Client: The target is a bacterial acylphosphatase.

Target sequence: MTTAIHCLVRGQVQGVGYRAWCQGEAVTRGLSGWVRNRQSGDVETVLAGPSDIVNEMLAALWSGPAGASVSAVEGTPTEERPRGDFHVRPTV

Starting minibinder: MIKKGDFKRILRPAGVDEEGRKTVEVSFLFRGNVLKEITILEEDLPQIVNLLNEFMEEVEAAQ

Predicted structure:
């Protein structure tokens, strides 16, 4: 029923408002987790919540905000269990 | 021992169909090996939540 998935979003995805967009989408869907930029150029996110909602969010990550050019989304189930809100984390 | 981190799903562009609609390939992997691949319309991704759940459950159950 509930799940957590760790995602890497590849492409031209930094500098286009991706993190703020991702946070807004996750909040709208009631998901917990976090999003951040990676120095590799990827956007990294953990999404936690009902599995059908997490899967819908995965599809939304593929589209991204206007200006993003997504070339891959890689998702892996994770043991991480964020609770509460959805946060933007510092770039690593 | 099988761990959750052994499983991965990857979405990649898969070109266009005969009608010019964009497609996406969804790959399900176990420990780096592709177990299953499906190609669907990009526009259908938001509507195929249950199918994605079913494929993930099948991949996990097969291990």
């Amino acid at each position: 029923m509930t799940t957590a998935i760790h995602c890497l979003v590849r492409g031209q995805v930094q500098g286009v408002g991706y993190r703020a967009w991702c946070q807004g989408e996750a909040v709208t869907r009631g998901l917990s987790g976090w999003v951040r930029n990676r120095q590799s150029g990827d956007v990294e996110t953990v999404l936690a919540g009902p599995s059908d909602i997490v899967n819908e969010m995965l599809a939304a990550l593929w589209s991204g905000p206007a200006g993003a050019s997504v070339s891959a989304v890689e998702g892996t189930p994770t043991e991480e269990r964020p609770r509460g809100d959805f946060h933007v984390r510092p770039t690593v | 021992m099988i761990k959750k981190g052994d499983f991965k799903r990857i979405l990649r562009p898969a070109g266009v169909d005969e009608e010019g609609r964009k497609t996406v390939e969804v790959s399900f992997l176990f420990r780096g090996n592709v177990l299953k691949e499906i190609t669907i319309l990009e526009e259908d991704l938001p509507q195929i939540v249950n199918l994605l759940n079913e494929f993930m459950e099948e991949v996990e159950a097969a291990q």

Consultant: None of these binders has been made or assayed; all structures and binding effects are predictions.

Client: Binder E42 packs against target W62 and hydrogen-bonds to it. Which way does E42K shift affinity?

Consultant: Sharply downward, by prediction. The variant has no reliable bound pose. Lysine probably fails because it cannot accept a hydrogen bond from the tryptophan's ring NH, as glutamate can.

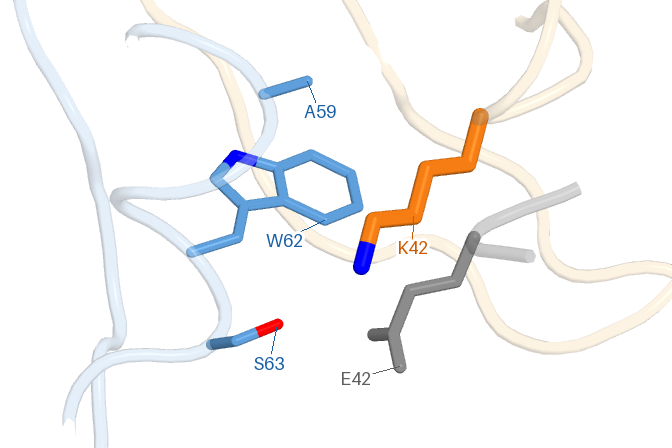
E42K beside target A59, W62 and S63, with the old side chain gray, the new one orange and target residues blue. These views use one predicted model apiece and draw its polar contacts as dashes; the discussion ignores those that don't recur across predictions.

Client: Binder R12, on the first strand, only grazes target W62, S71, A72 and E74. After R12K, is binding more or less avid?

Consultant: Less avid, the prediction suggests, with no dependable pose. The charge is preserved, and such light contacts do not readily explain the loss.

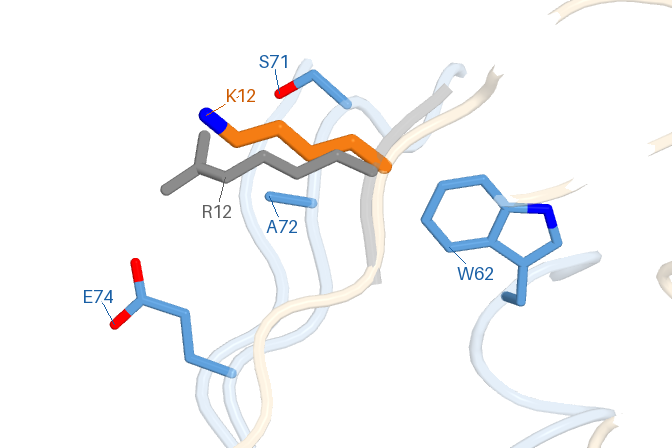
R12K near target W62, S71, A72 and E74.

Client: Binder R9 hydrogen-bonds to target N55, lies against L58 and G75, and pairs backbones with G75. Binder I10 touches target E74. Is R9E with I10T worth pursuing?

Consultant: No, it is predicted to bind far worse, and its placement is uncertain. Both side chains shrink and a negative charge arrives near target E74, but neither edit can be blamed alone.

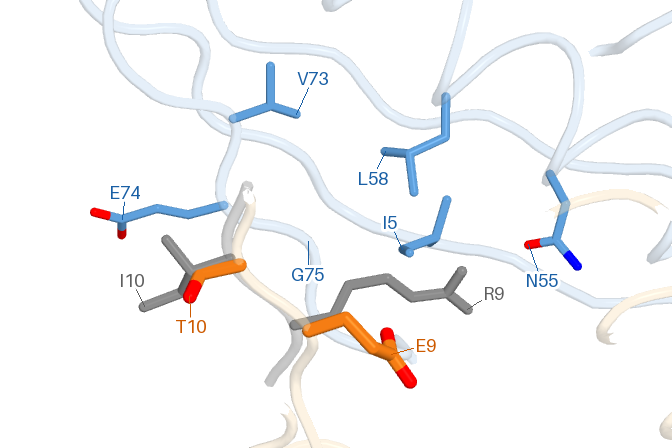
R9E and I10T overlaid on the parent's pose, near target N55, L58, E74 and G75.

Client: Binder L11 rests on target W62 and pairs backbones with V73. Where does L11A send affinity?

Consultant: Steeply down, in the model. No convincing complex emerges. Alanine can still make backbone bonds, so the likely cost is leucine's nonpolar bulk.

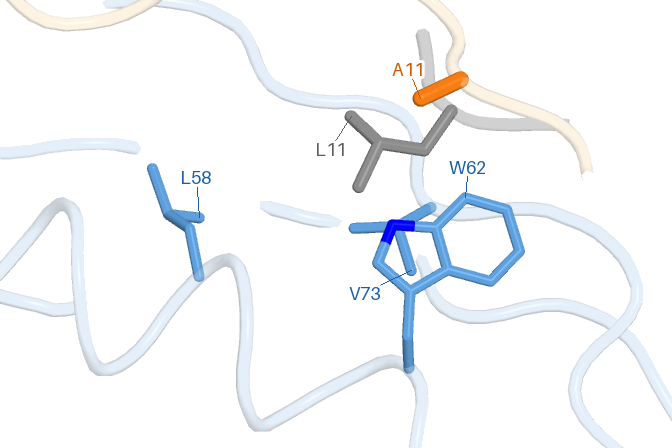
L11A beside target L58, W62 and V73.

Client: Binder loop residue K4 touches target P77 and E79, near the like-charged R81. In the binder's helix, V49 meets target N55 and E56. Do K4P and V49A together make binding more or less avid?

Consultant: Much more avid, as computed, and this becomes the parent sequence. P4 keeps target P77, and A49 keeps target N55. Binder L11 gains packing against target V73, while binder N53 loses its hydrogen bond to N55. Less charge repulsion, a stiffer loop or a closer helix fit might contribute; the edits' shares are unknown.

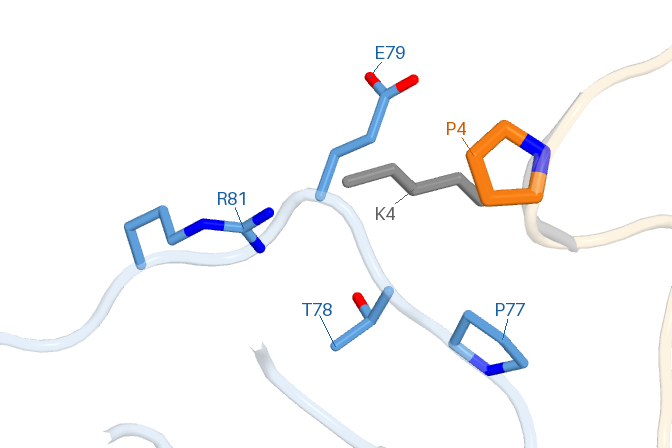
K4P near target P77, T78, E79 and R81.

Client: Binder P13, on the first strand, sits against target W62. Is P13W worth pursuing?

Consultant: No, expected binding is far weaker. The variant finds no trustworthy pose, perhaps because tryptophan is too bulky or lacks proline's backbone constraint.

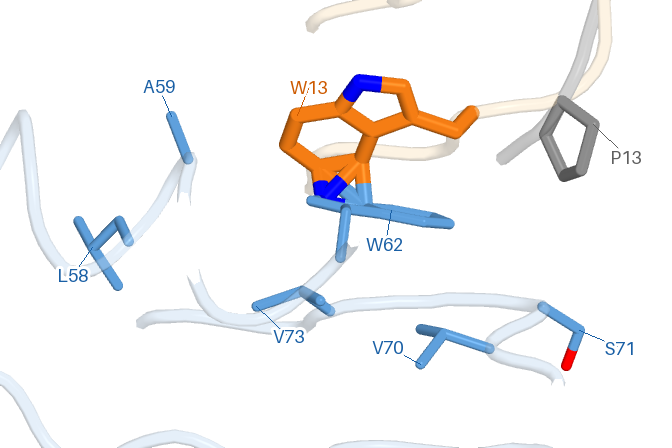
P13W among target L58, W62, V70, S71 and V73.

Client: Which way does affinity move with P13I, at that same contact with target W62?

Consultant: Far downward, by prediction, again without a settled pose. A smaller hydrophobic replacement also fails, suggesting that proline's particular shape matters.

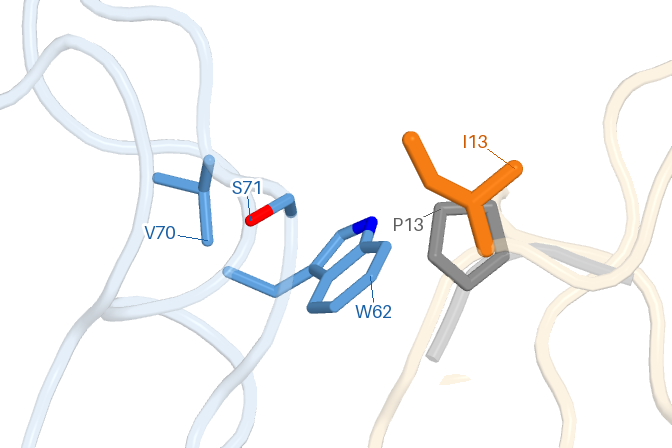
P13I beside target W62, V70 and S71.

Client: Binder P46, in the helix, touches target A59. After P46I, is binding more or less avid?

Consultant: More avid, the model indicates, so the edit joins the parent sequence. I46 contacts target E56, and binder R9 regains packing with target L58. Binder L11 and L45 lose packing with target V73 and A59, respectively. Isoleucine may offer more nonpolar surface or suit the helix better.

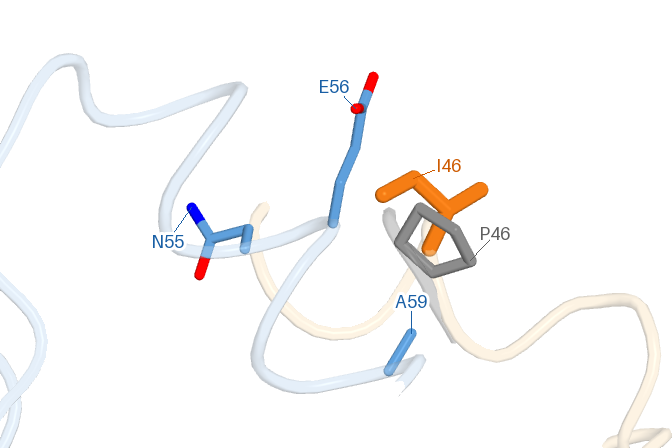
P46I near target N55, E56 and A59.

Client: Binder L11 engages target W62 and the V73 backbone, while binder I46 meets target E56. Does L11R with I46T merit pursuit?

Consultant: No, computed binding is much worse, with no clear docking arrangement. Both edits make nonpolar contact residues more polar, and either could be responsible.

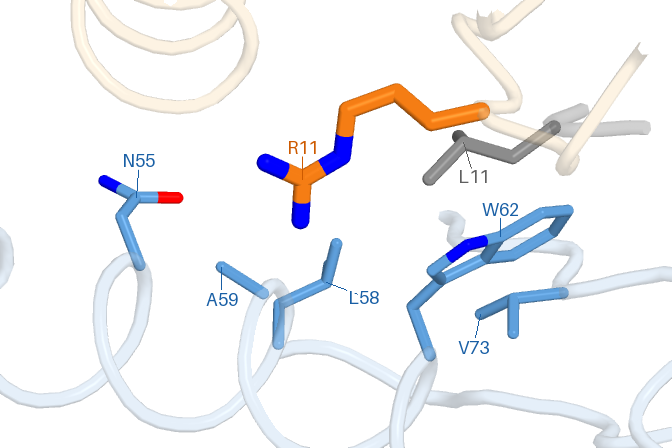
L11R overlaid on the parent's pose, near target L58, W62 and V73.

Client: How does I46N alone, at the contact with target E56, shift affinity?

Consultant: Strongly downward, by prediction. N46 only brushes target E56 and A59, although binder L45 recovers its A59 contact. Asparagine fares poorly where proline and isoleucine serve, so nonpolar character seems useful here.

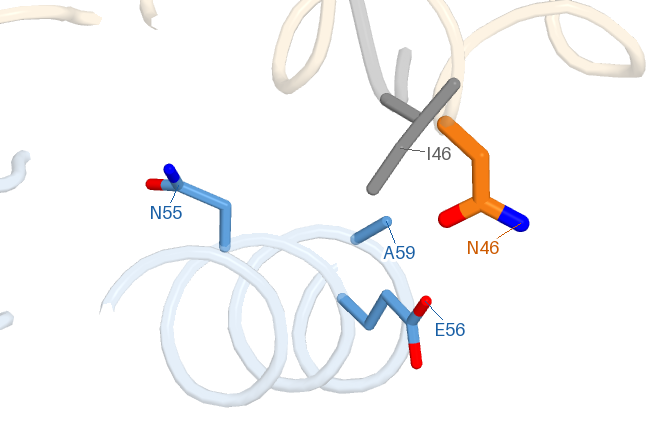
I46N beside target N55, E56 and A59.

Client: Binder P13 now touches target S71 as well as W62. Is binding more or less avid after P13Y?

Consultant: Far less avid, as modelled. Y13 still lies against W62 and adds a backbone hydrogen bond with S71. These contacts do not explain the drop; losing proline's compact, rigid ring might.

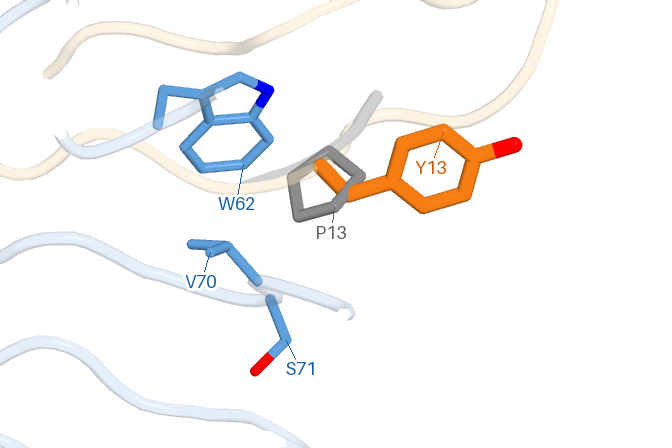
P13Y near target W62, V70 and S71.

Client: Binder K8 forms a salt bridge with target E74, and binder L11 contacts target W62 and V73. Is K8H with L11Q worth pursuing?

Consultant: No, it is expected to bind much worse and cannot be placed reliably. Mostly neutral histidine probably weakens the salt bridge, and glutamine brings polarity against W62, but their effects cannot be separated.

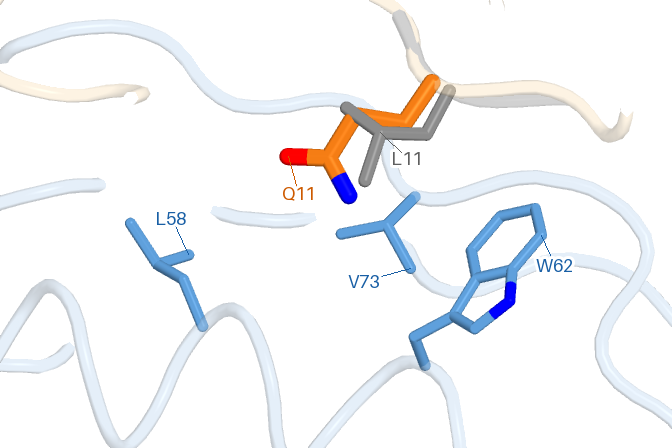
L11Q beside target L58, W62 and V73.

Client: Which way does P13W move affinity in the current parent sequence, where the proline meets target W62 and S71?

Consultant: Sharply downward again, by prediction, with no credible pose. Having isoleucine at binder position 46 apparently does not make tryptophan acceptable here.

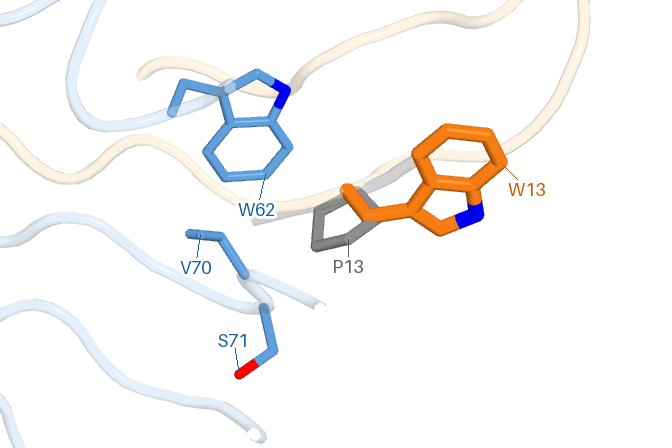
P13W near target W62, V70 and S71.

Client: Binder F7 skims target G75, T76 and P77, and binder I46 rests on target E56. After F7D with I46A, is binding more or less avid?

Consultant: Much less avid, in the model, and the pose is unresolved. Both edits remove hydrophobic bulk, which could harm the interface or the binder's own fold.

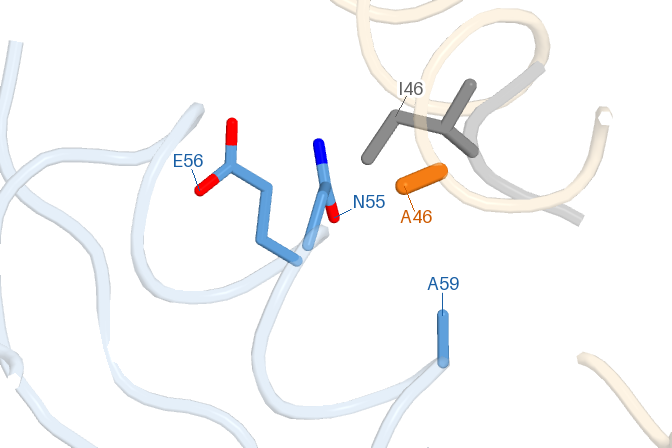
I46A beside target N55, E56 and A59.

Client: Binder R9 hydrogen-bonds to target N55 and the G75 backbone, and leans on L58 and G75. Is R9L worth pursuing?

Consultant: No, predicted binding is far poorer, without a well-defined complex. Leucine cannot make arginine's side-chain hydrogen bond, and its short, branched shape may not pack well enough to compensate.

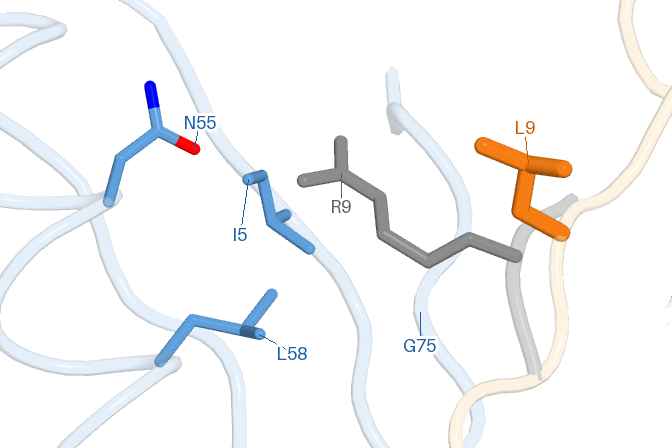
R9L overlaid on the parent's pose, near target I5, N55, L58 and G75.

Client: Where does affinity go with R9F, at those same contacts with target N55, L58 and G75?

Consultant: Upward, by prediction, and this becomes the parent sequence. F9 gives up the N55 bond but keeps the L58 and G75 contacts, including the backbone pairing. Binder F7 gains a backbone hydrogen bond to target T76, and binder L11 and L45 again pack against target V73 and A59. Binder P13, I46 and A49 lose packing with target S71, E56 and N55, respectively. Given leucine's result, the flat aromatic ring probably matters more than hydrophobicity alone.

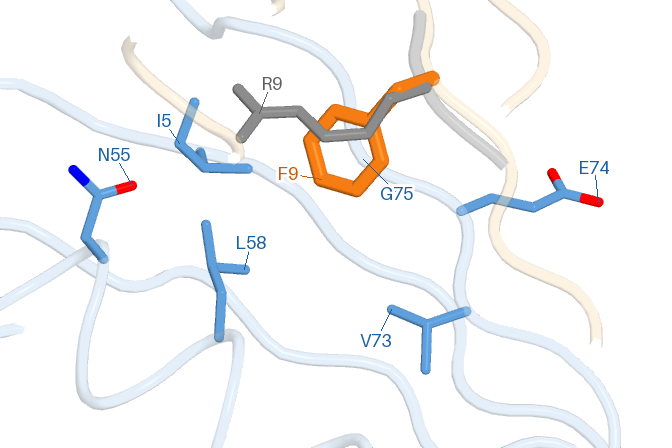
R9F among target I5, N55, L58, V73, E74 and G75.

Client: Binder M1, in a loop, has no lasting contact with the target. After M1G, is binding more or less avid?

Consultant: Apparently neither; predicted binding is about the same, and the parent sequence stays. G1 makes no steady contact either, which probably explains the indifference.

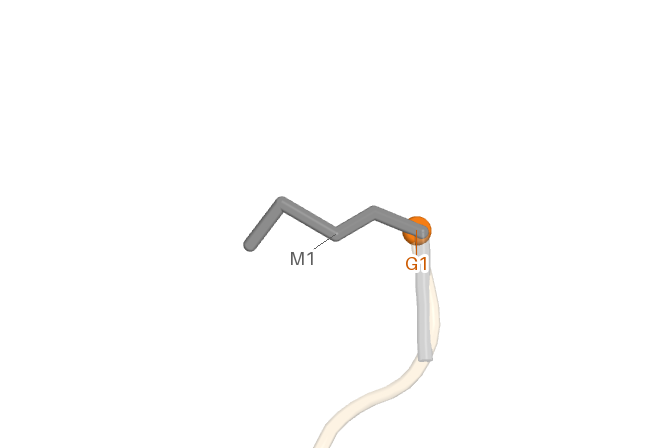
M1G, with no target residue close enough to draw.

Client: Which design comes out best?

Consultant: The one carrying K4P, R9F, P46I and V49A. It is predicted to bind far better than the starting design, with a confidently modelled interface.

Final sequence: MIKPGDFKFILRPAGVDEEGRKTVEVSFLFRGNVLKEITILEEDLIQIANLLNEFMEEVEAAQ

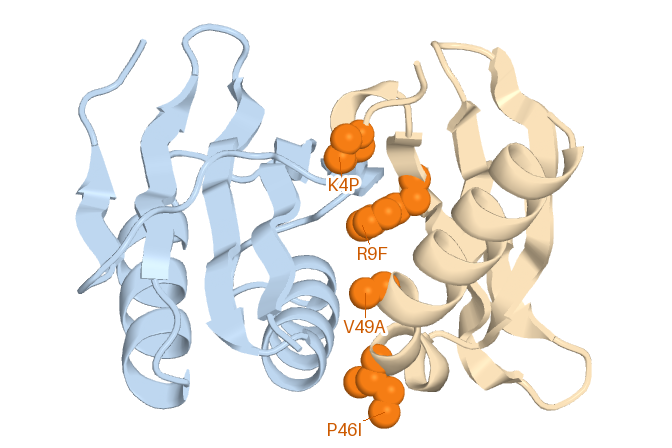
The whole final complex, with the target pale blue, the binder pale orange and side chains that differ from the start as orange spheres.

Client: What does this target want from a binder?

Consultant: The predictions favor a binder strand paired with the target's, with binder positions 9 and 11 bonding to the backbones of target G75 and V73. Position 9 does best with phenylalanine against target L58. Target W62 is surrounded by binder L11, P13, V24, E42 and L45, and the variants support a sizeable nonpolar residue at 11, proline at 13 and a hydrogen-bond acceptor at 42.

Isoleucine is favored at binder position 46, and arginine over lysine at 12. Binder P4 and A49 are supported only as a pair, and the salt bridge from binder K8 to target E74 persists but is never tested alone.

In the binder, the predictions argue against lysine at 42, shrinking L11, bulky replacements for P13, asparagine at 46 and leucine at 9.